# Nanobody mutations against a sigma-70 region 4 protein

The target is the RNA polymerase sigma-70 region 4 domain-containing protein from Clostridium beijerinckii.

Target sequence: MDYKDIFEQTKKDLKEFKTIIARLKTSKLTLEKDIFLSDEERNLLERKIKSDEIKLEKIKAALEFLDDTNLKIITSIFFERVTNKDMAAQLNVSKEFINRHKRESTERIADIMYGHLVGSNLNSSYLQD

Starting nanobody (VHH): EVQLVESGGGLVQPGGSLRLSCAASGFTFSDLYMSWVRQAPGKGLEWIGRISEFDIIKYNPSLQSLVTISRDNSKNTLYLQMNSLRAEDTATYYCAREGSSGKKFKEYWGQGTTVTVSS

A model of the two together, with the target as the first chain:
Amino acid sequence: MDYKDIFEQTKKDLKEFKTIIARLKTSKLTLEKDIFLSDEERNLLERKIKSDEIKLEKIKAALEFLDDTNLKIITSIFFERVTNKDMAAQLNVSKEFINRHKRESTERIADIMYGHLVGSNLNSSYLQD
Amino acid sequence: EVQLVESGGGLVQPGGSLRLSCAASGFTFSDLYMSWVRQAPGKGLEWIGRISEFDIIKYNPSLQSLVTISRDNSKNTLYLQMNSLRAEDTATYYCAREGSSGKKFKEYWGQGTTVTVSS
């Protein structure tokens, strides 16, 4: 596993942040309300809920190390799908400023979340679960 | 009208704990960064930390081991949990809302709640 692998995984995780929140809400509702779940289906759903909760906690923990400007750039672009152009206009900075700060912040988040995997024999498919 | 009302202050012994609350009204609480700041008697303002609209928290590094910021959007309430309090933590504690532009200036402040740490 190399830095390119963890960088791409980190972008994927950030883009999925709000989707994971929505999936947790629906999964918990199913667990509470669906009287037809088998014990096996219930156990699988509970494991998926736990996995999603852990992923969200890891993302939030990594984002705590960003200053306010970089946090706003990351959450606006990845969570709210704001374009680089609109983000630059909102902060009254160049698009190059936004691109550099987004890249450097994503690299820092990747290092915090997955840096321990760099140089391992694991491939990027390990991160999919 | 935008209002921020802090509560939960009082007299506490050294080593004790307090949870402060900030009730917010007049704006969409869940959409904004919220901050805690404090001011010891005769001192300047000291930033404690802030929480983003996605519950991403940044702390003043010198206070990080002593405090926890959280919020409950269903109650429009911001919290500051303080532990292992010392005499130097005696201060008036304020919550603040960032401006809608995301700029560095804070737009609205509460009246504050006073914490006194004394034996």

All structures, and every judgment of whether a mutation strengthens, weakens or maintains binding, are computed rather than measured.

## CDR3 and the hydrophobic side of CDR2

The binder mutation K103P (numbering is sequential along each chain) is predicted to improve binding. Lys103 in CDR3 has no stable partner, whereas proline rests against target Asp68 and Lys72. Binder Tyr33 also gains contact with target Leu71 and Lys72, including a hydrogen bond to the latter's backbone. Proline may stiffen the loop in a shape that seats both residues. This variant becomes the working design.

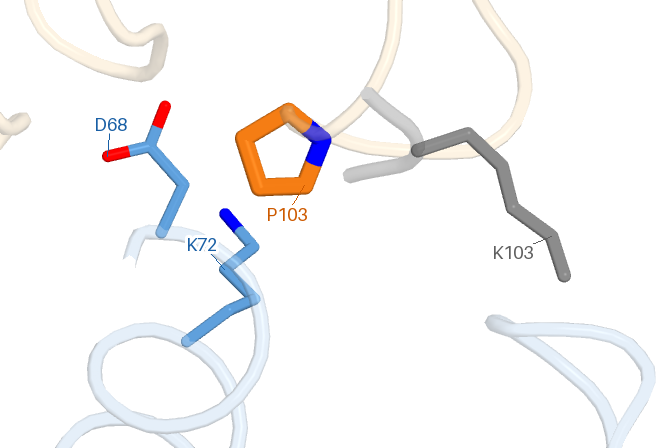
K103P beside target Asp68 and Lys72, with the old binder laid onto the new pose (old side chain gray, new one orange, target residues blue). These views use one predicted model apiece and draw its polar contacts as dashes; the description keeps to bonds found in a majority of the models.

I56L with P103V is strongly disfavored by the calculation. In the working design, Ile56 of CDR2 lies against target Lys60, Leu63, Glu64 and Leu71, but the variant cannot be placed reliably on the target. Both replacements are nonpolar, so the cause may be altered branching at 56, loss of the proline ring, or both.

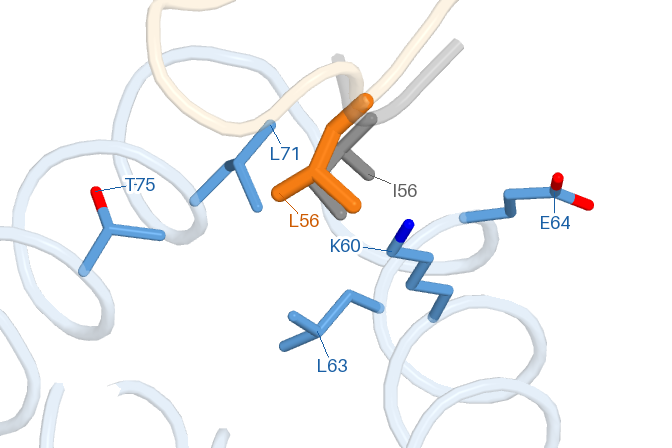
I56L among target Lys60, Leu63, Glu64, Leu71 and Thr75.

Combining F54N and K104S gives a variant that is far inferior by the score. Binder Phe54 covers target Thr75, Phe79 and Glu80, while binder Lys104 only grazes target Thr69. No dependable complex emerges. Replacing an aromatic ring with a small polar amide plausibly costs hydrophobic contact, although the mutations are not separated here.

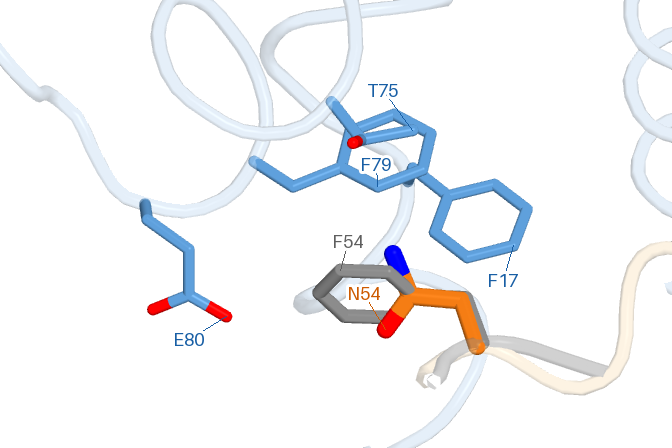
F54N, laid onto the earlier design's pose, with target Phe17, Thr75, Phe79 and Glu80.

## Around target Asp68

R50Y together with K106Y is predicted to be very harmful. Binder Arg50 in CDR2 and Lys106 in CDR3 both form salt bridges with target Asp68, and Arg50 also hydrogen-bonds to the backbone of target Leu66. Tyrosines offer the aspartate no positive charge, which may be why the binding mode becomes uncertain.

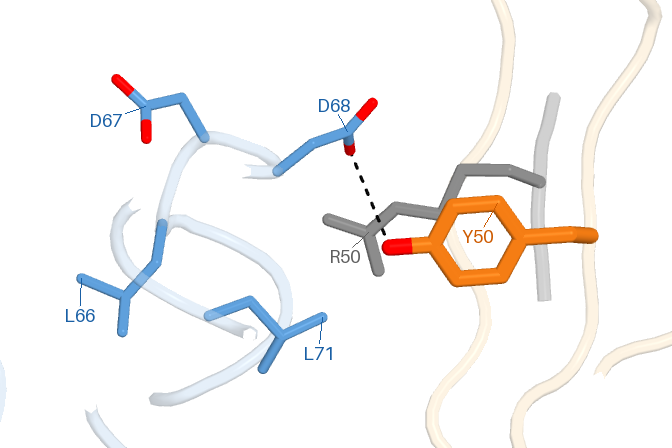
R50Y near target Leu66, Asp67, Asp68 and Leu71.

R50V on its own is predicted to impair binding severely. Valine is neutral and probably too short to replace the arginine's bonds to target Asp68 and Leu66. Even with binder Lys106 present, the nanobody finds no convincing placement.

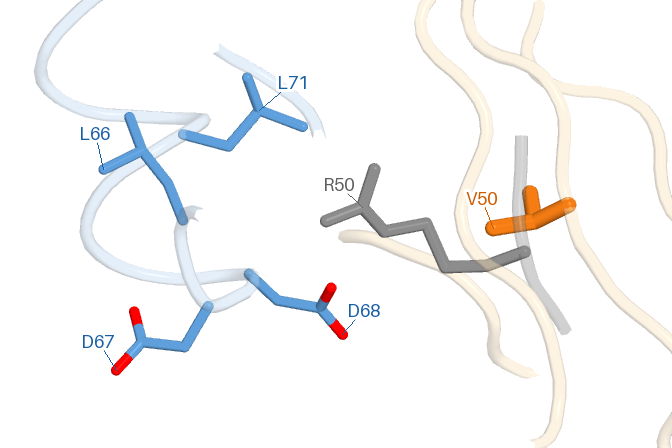
R50V with target Leu66, Asp67, Asp68 and Leu71.

The pair Y33R and P103N is heavily disfavored. It removes the CDR1 ring lying across target Asp68, Leu71 and Lys72, along with the proline that shares this patch. Arginine might be repelled by target Lys72, and asparagine might loosen CDR3, but the modelled complex is too uncertain to tell.

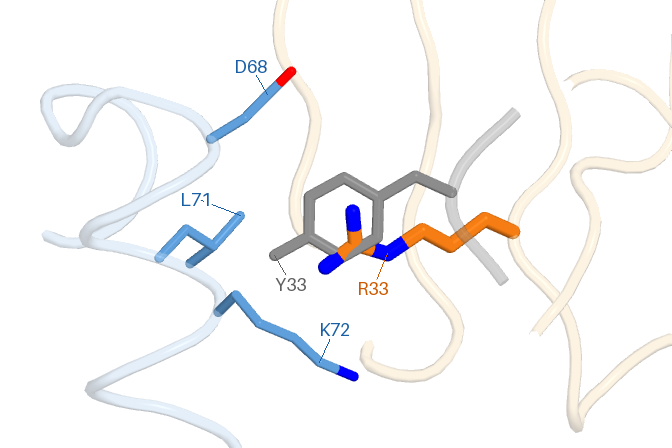
Y33R beside target Asp68, Leu71 and Lys72.

R50Y alone is inferior by the score. The salt bridge from this position to target Asp68 is no longer possible, and the binder's orientation is unresolved. The setback is smaller than with K106Y added, suggesting that binder Lys106 contributes something of its own.

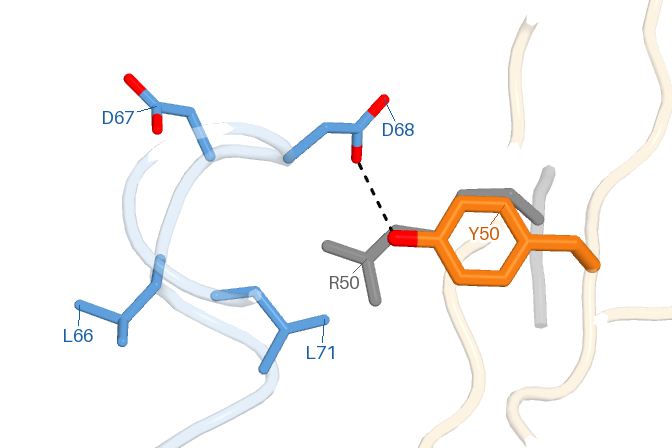
R50Y alongside target Leu66, Asp67, Asp68 and Leu71.

With R50A and K106F, predicted binding is greatly impaired. Neither a methyl group nor a phenyl ring can pair with the charge of target Asp68, and no trustworthy complex results. Small, branched and aromatic replacements for binder Arg50 have all fared poorly, which points to a need for its charge and reach.

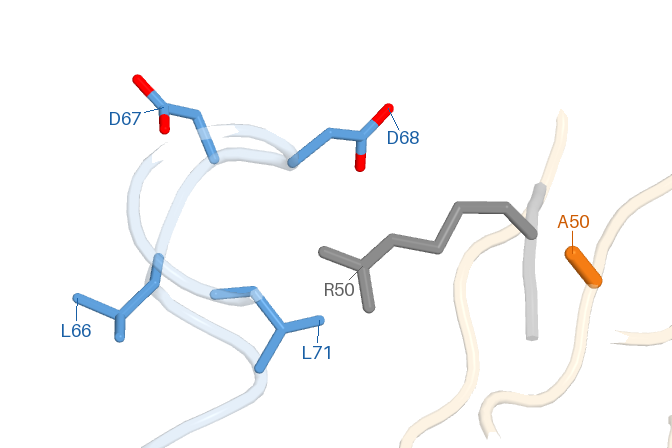
R50A near target Leu66, Asp67, Asp68 and Leu71.

K106R is predicted to be harmless, with no clear gain. Arginine keeps the salt bridge to target Asp68, and binder Tyr33 adds a hydrogen bond to that residue's backbone. Either positive side chain seems to serve, and the working design keeps lysine.

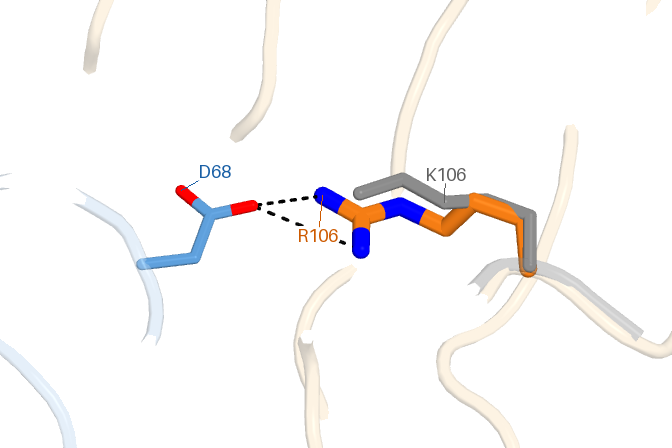
K106R next to target Asp68.

The calculation on K104Y disfavors it. Binder Lys104 makes only glancing contact with target Thr69, yet the tyrosine variant has no well-defined position on the target. That faint contact does not explain the result.

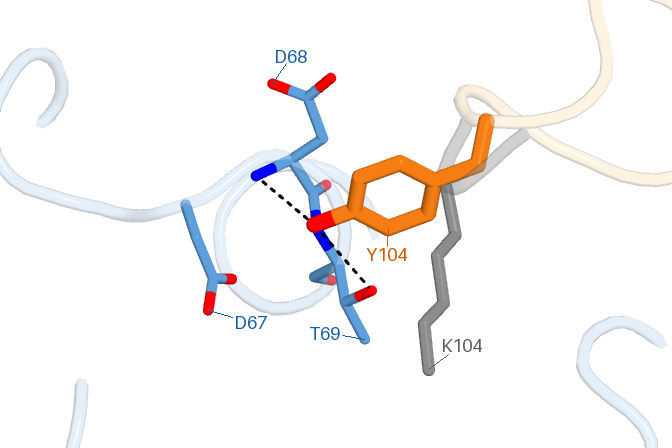
K104Y with target Asp67, Asp68 and Thr69.

K106A is predicted to be harmful. Alanine gives up the salt bridge to target Asp68 and leaves the binding mode in doubt. Since arginine is tolerated, charge at 106 appears useful in this working design, which still carries only K103P.

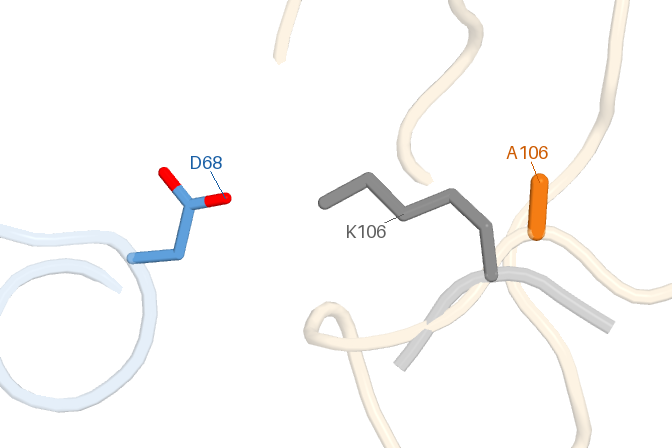
K106A next to target Asp68.

## CDR1, CDR2 and the rim of the interface

Y33W with D55E is superior by the score, and both join the working design. Tryptophan covers target Asp68, Leu71 and Lys72 as tyrosine does, though without the backbone hydrogen bond. Binder Asp55 has no lasting contact, while the longer glutamate reaches target Lys60 in a salt bridge.

Meanwhile, binder Arg50 loses its bond to target Leu66 and its close packing with target Asp68, though it keeps the salt bridge. Binder Lys106 loses its own bridge. The broader ring, the new charge pair or both may outweigh these losses.

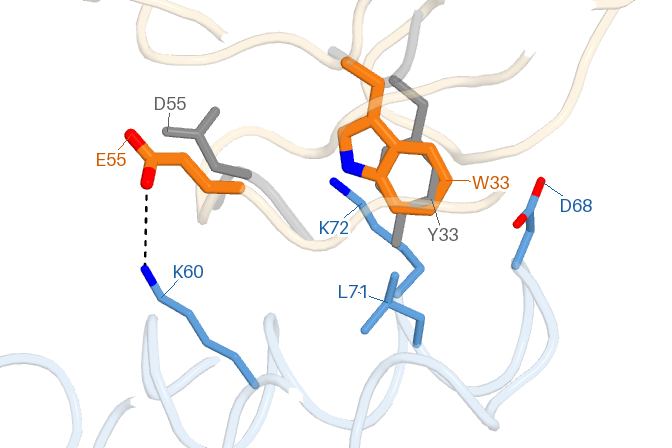
Y33W and D55E with target Lys60, Asp68, Leu71 and Lys72.

K104S leaves the score essentially level and is not kept. The lysine now has no consistent partner, and serine merely brushes target Asp68, so little changes at the interface.

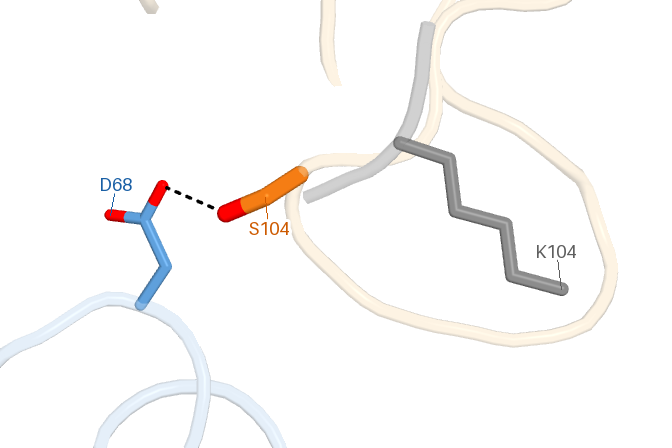
K104S near target Asp68.

S100Q, in CDR3, is neither favored nor disfavored. Serine makes no sustained contact, and the longer glutamine only skims target Gln90, apparently too lightly to matter. The working design retains serine.

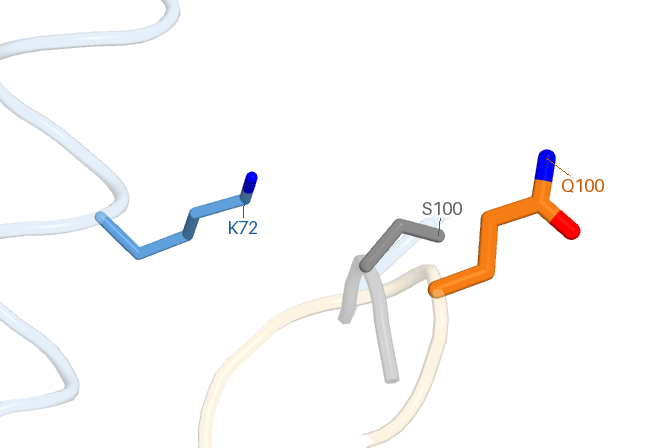
S100Q shown with target Lys72.

S52T and E53N together are predicted to be helpful, and both are carried forward. Binder Thr52 lightly meets target Leu71, where serine has no regular contact. Position 53 trades a marginal contact with target Lys72 for one with target Glu80. Elsewhere, binder Glu98 gains a salt bridge to target Lys72, and binder Ile56 loses touch with target Lys60. Removing the charge at 53 may free that Lys72 for a better partner, but the threonine could also contribute.

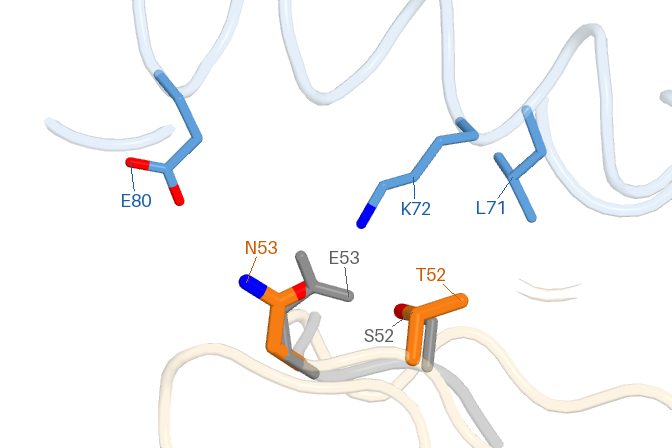
E53N and S52T beside target Leu71, Lys72 and Glu80.

W33T plus I57H is disfavored by the calculation and is dropped. Threonine loses the tryptophan's hold on target Asp68, Leu71 and Lys72, and binder Pro103 and Glu98 also disengage from that patch. Binder His57 hydrogen-bonds to target Glu64, which isoleucine only grazes. Binder Glu55 and Ile56 regain contacts with target Lys60 that have lapsed in the working design. These gains seem too small to offset the losses around the large ring.

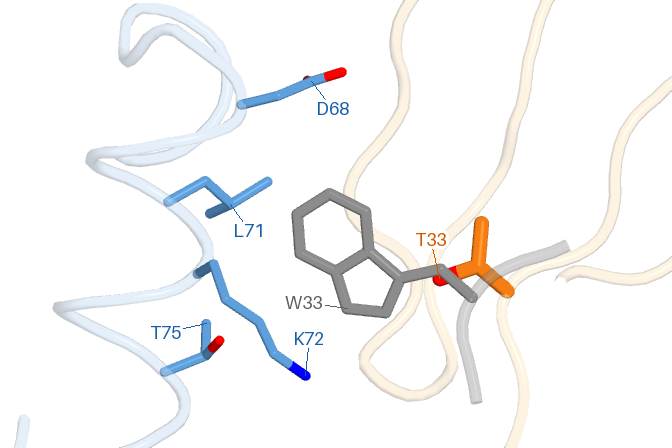
W33T with target Asp68, Leu71, Lys72 and Thr75.

I57L combined with S100Q is predicted to improve binding, and the pair enters the working design. Leucine gives up the isoleucine's faint contact with target Glu64, while position 100 just reaches target Gln90 both before and after. The contacts do not account for the gain. S100Q alone is neutral in an earlier background, which is not enough to credit I57L.

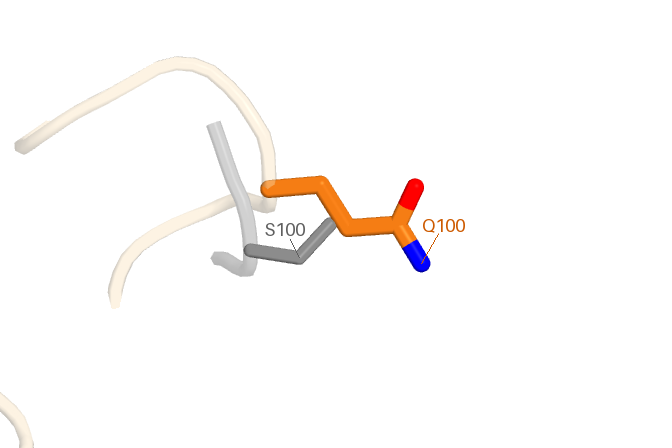
S100Q, with no target residue close enough to be drawn.

K104S, applied to this working design, is inferior by the score and is not adopted. Neither lysine nor serine holds a steady contact with the target, so the interface offers no explanation. The same mutation is neutral in an earlier design, showing that tolerance can depend on the rest of the binder.

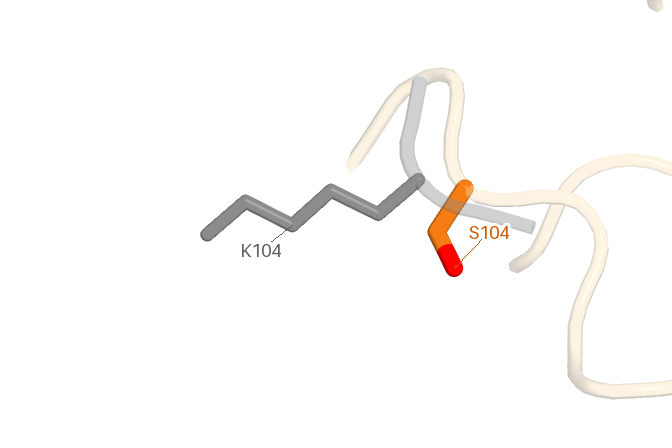
K104S, with no target residue near enough to show.

## The whole interface

The best design overall carries Y33W, S52T, E53N, D55E, I57L, S100Q and K103P. It is far superior to the starting nanobody by the score, and its interface is predicted with confidence.

Final sequence: EVQLVESGGGLVQPGGSLRLSCAASGFTFSDLWMSWVRQAPGKGLEWIGRITNFEILKYNPSLQSLVTISRDNSKNTLYLQMNSLRAEDTATYYCAREGQSGPKFKEYWGQGTTVTVSS

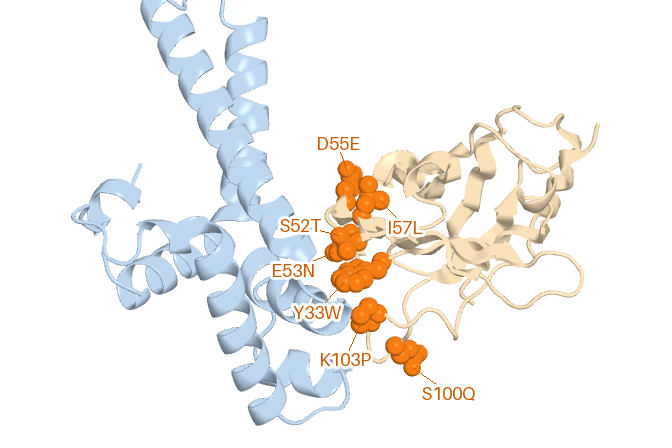
The final complex, with the target pale blue, the binder pale orange and side chains that differ from the start as orange spheres.

The predictions favor a binder that covers the helical surface at target Asp68, Leu71 and Lys72, using a large aromatic residue at 33 and proline at 103. They also favor complementary charges beside that patch: binder Arg50 for target Asp68, and binder Glu98 for target Lys72. A positive residue at binder position 106 appears useful while it reaches the aspartate, but neither that salt bridge nor the one from binder Glu55 persists in the final model.

CDR2 supplies hydrophobic contact in that model, with Phe54 against target Lys18, Thr75, Phe79 and Glu80, and Ile56 against target Leu63 and Leu71. A neutral amide seems to suit binder position 53, where asparagine ends up hydrogen-bonded to target Glu80. Binder Asp31 lies near the same glutamate, a possible repulsion that no variant tests.

The calculations argue against neutral replacements for binder Arg50 and against tyrosine at 104. They also disfavor every variant that gives up Phe54, Ile56, Pro103 or the aromatic ring at 33, although each of those losses comes paired with another mutation.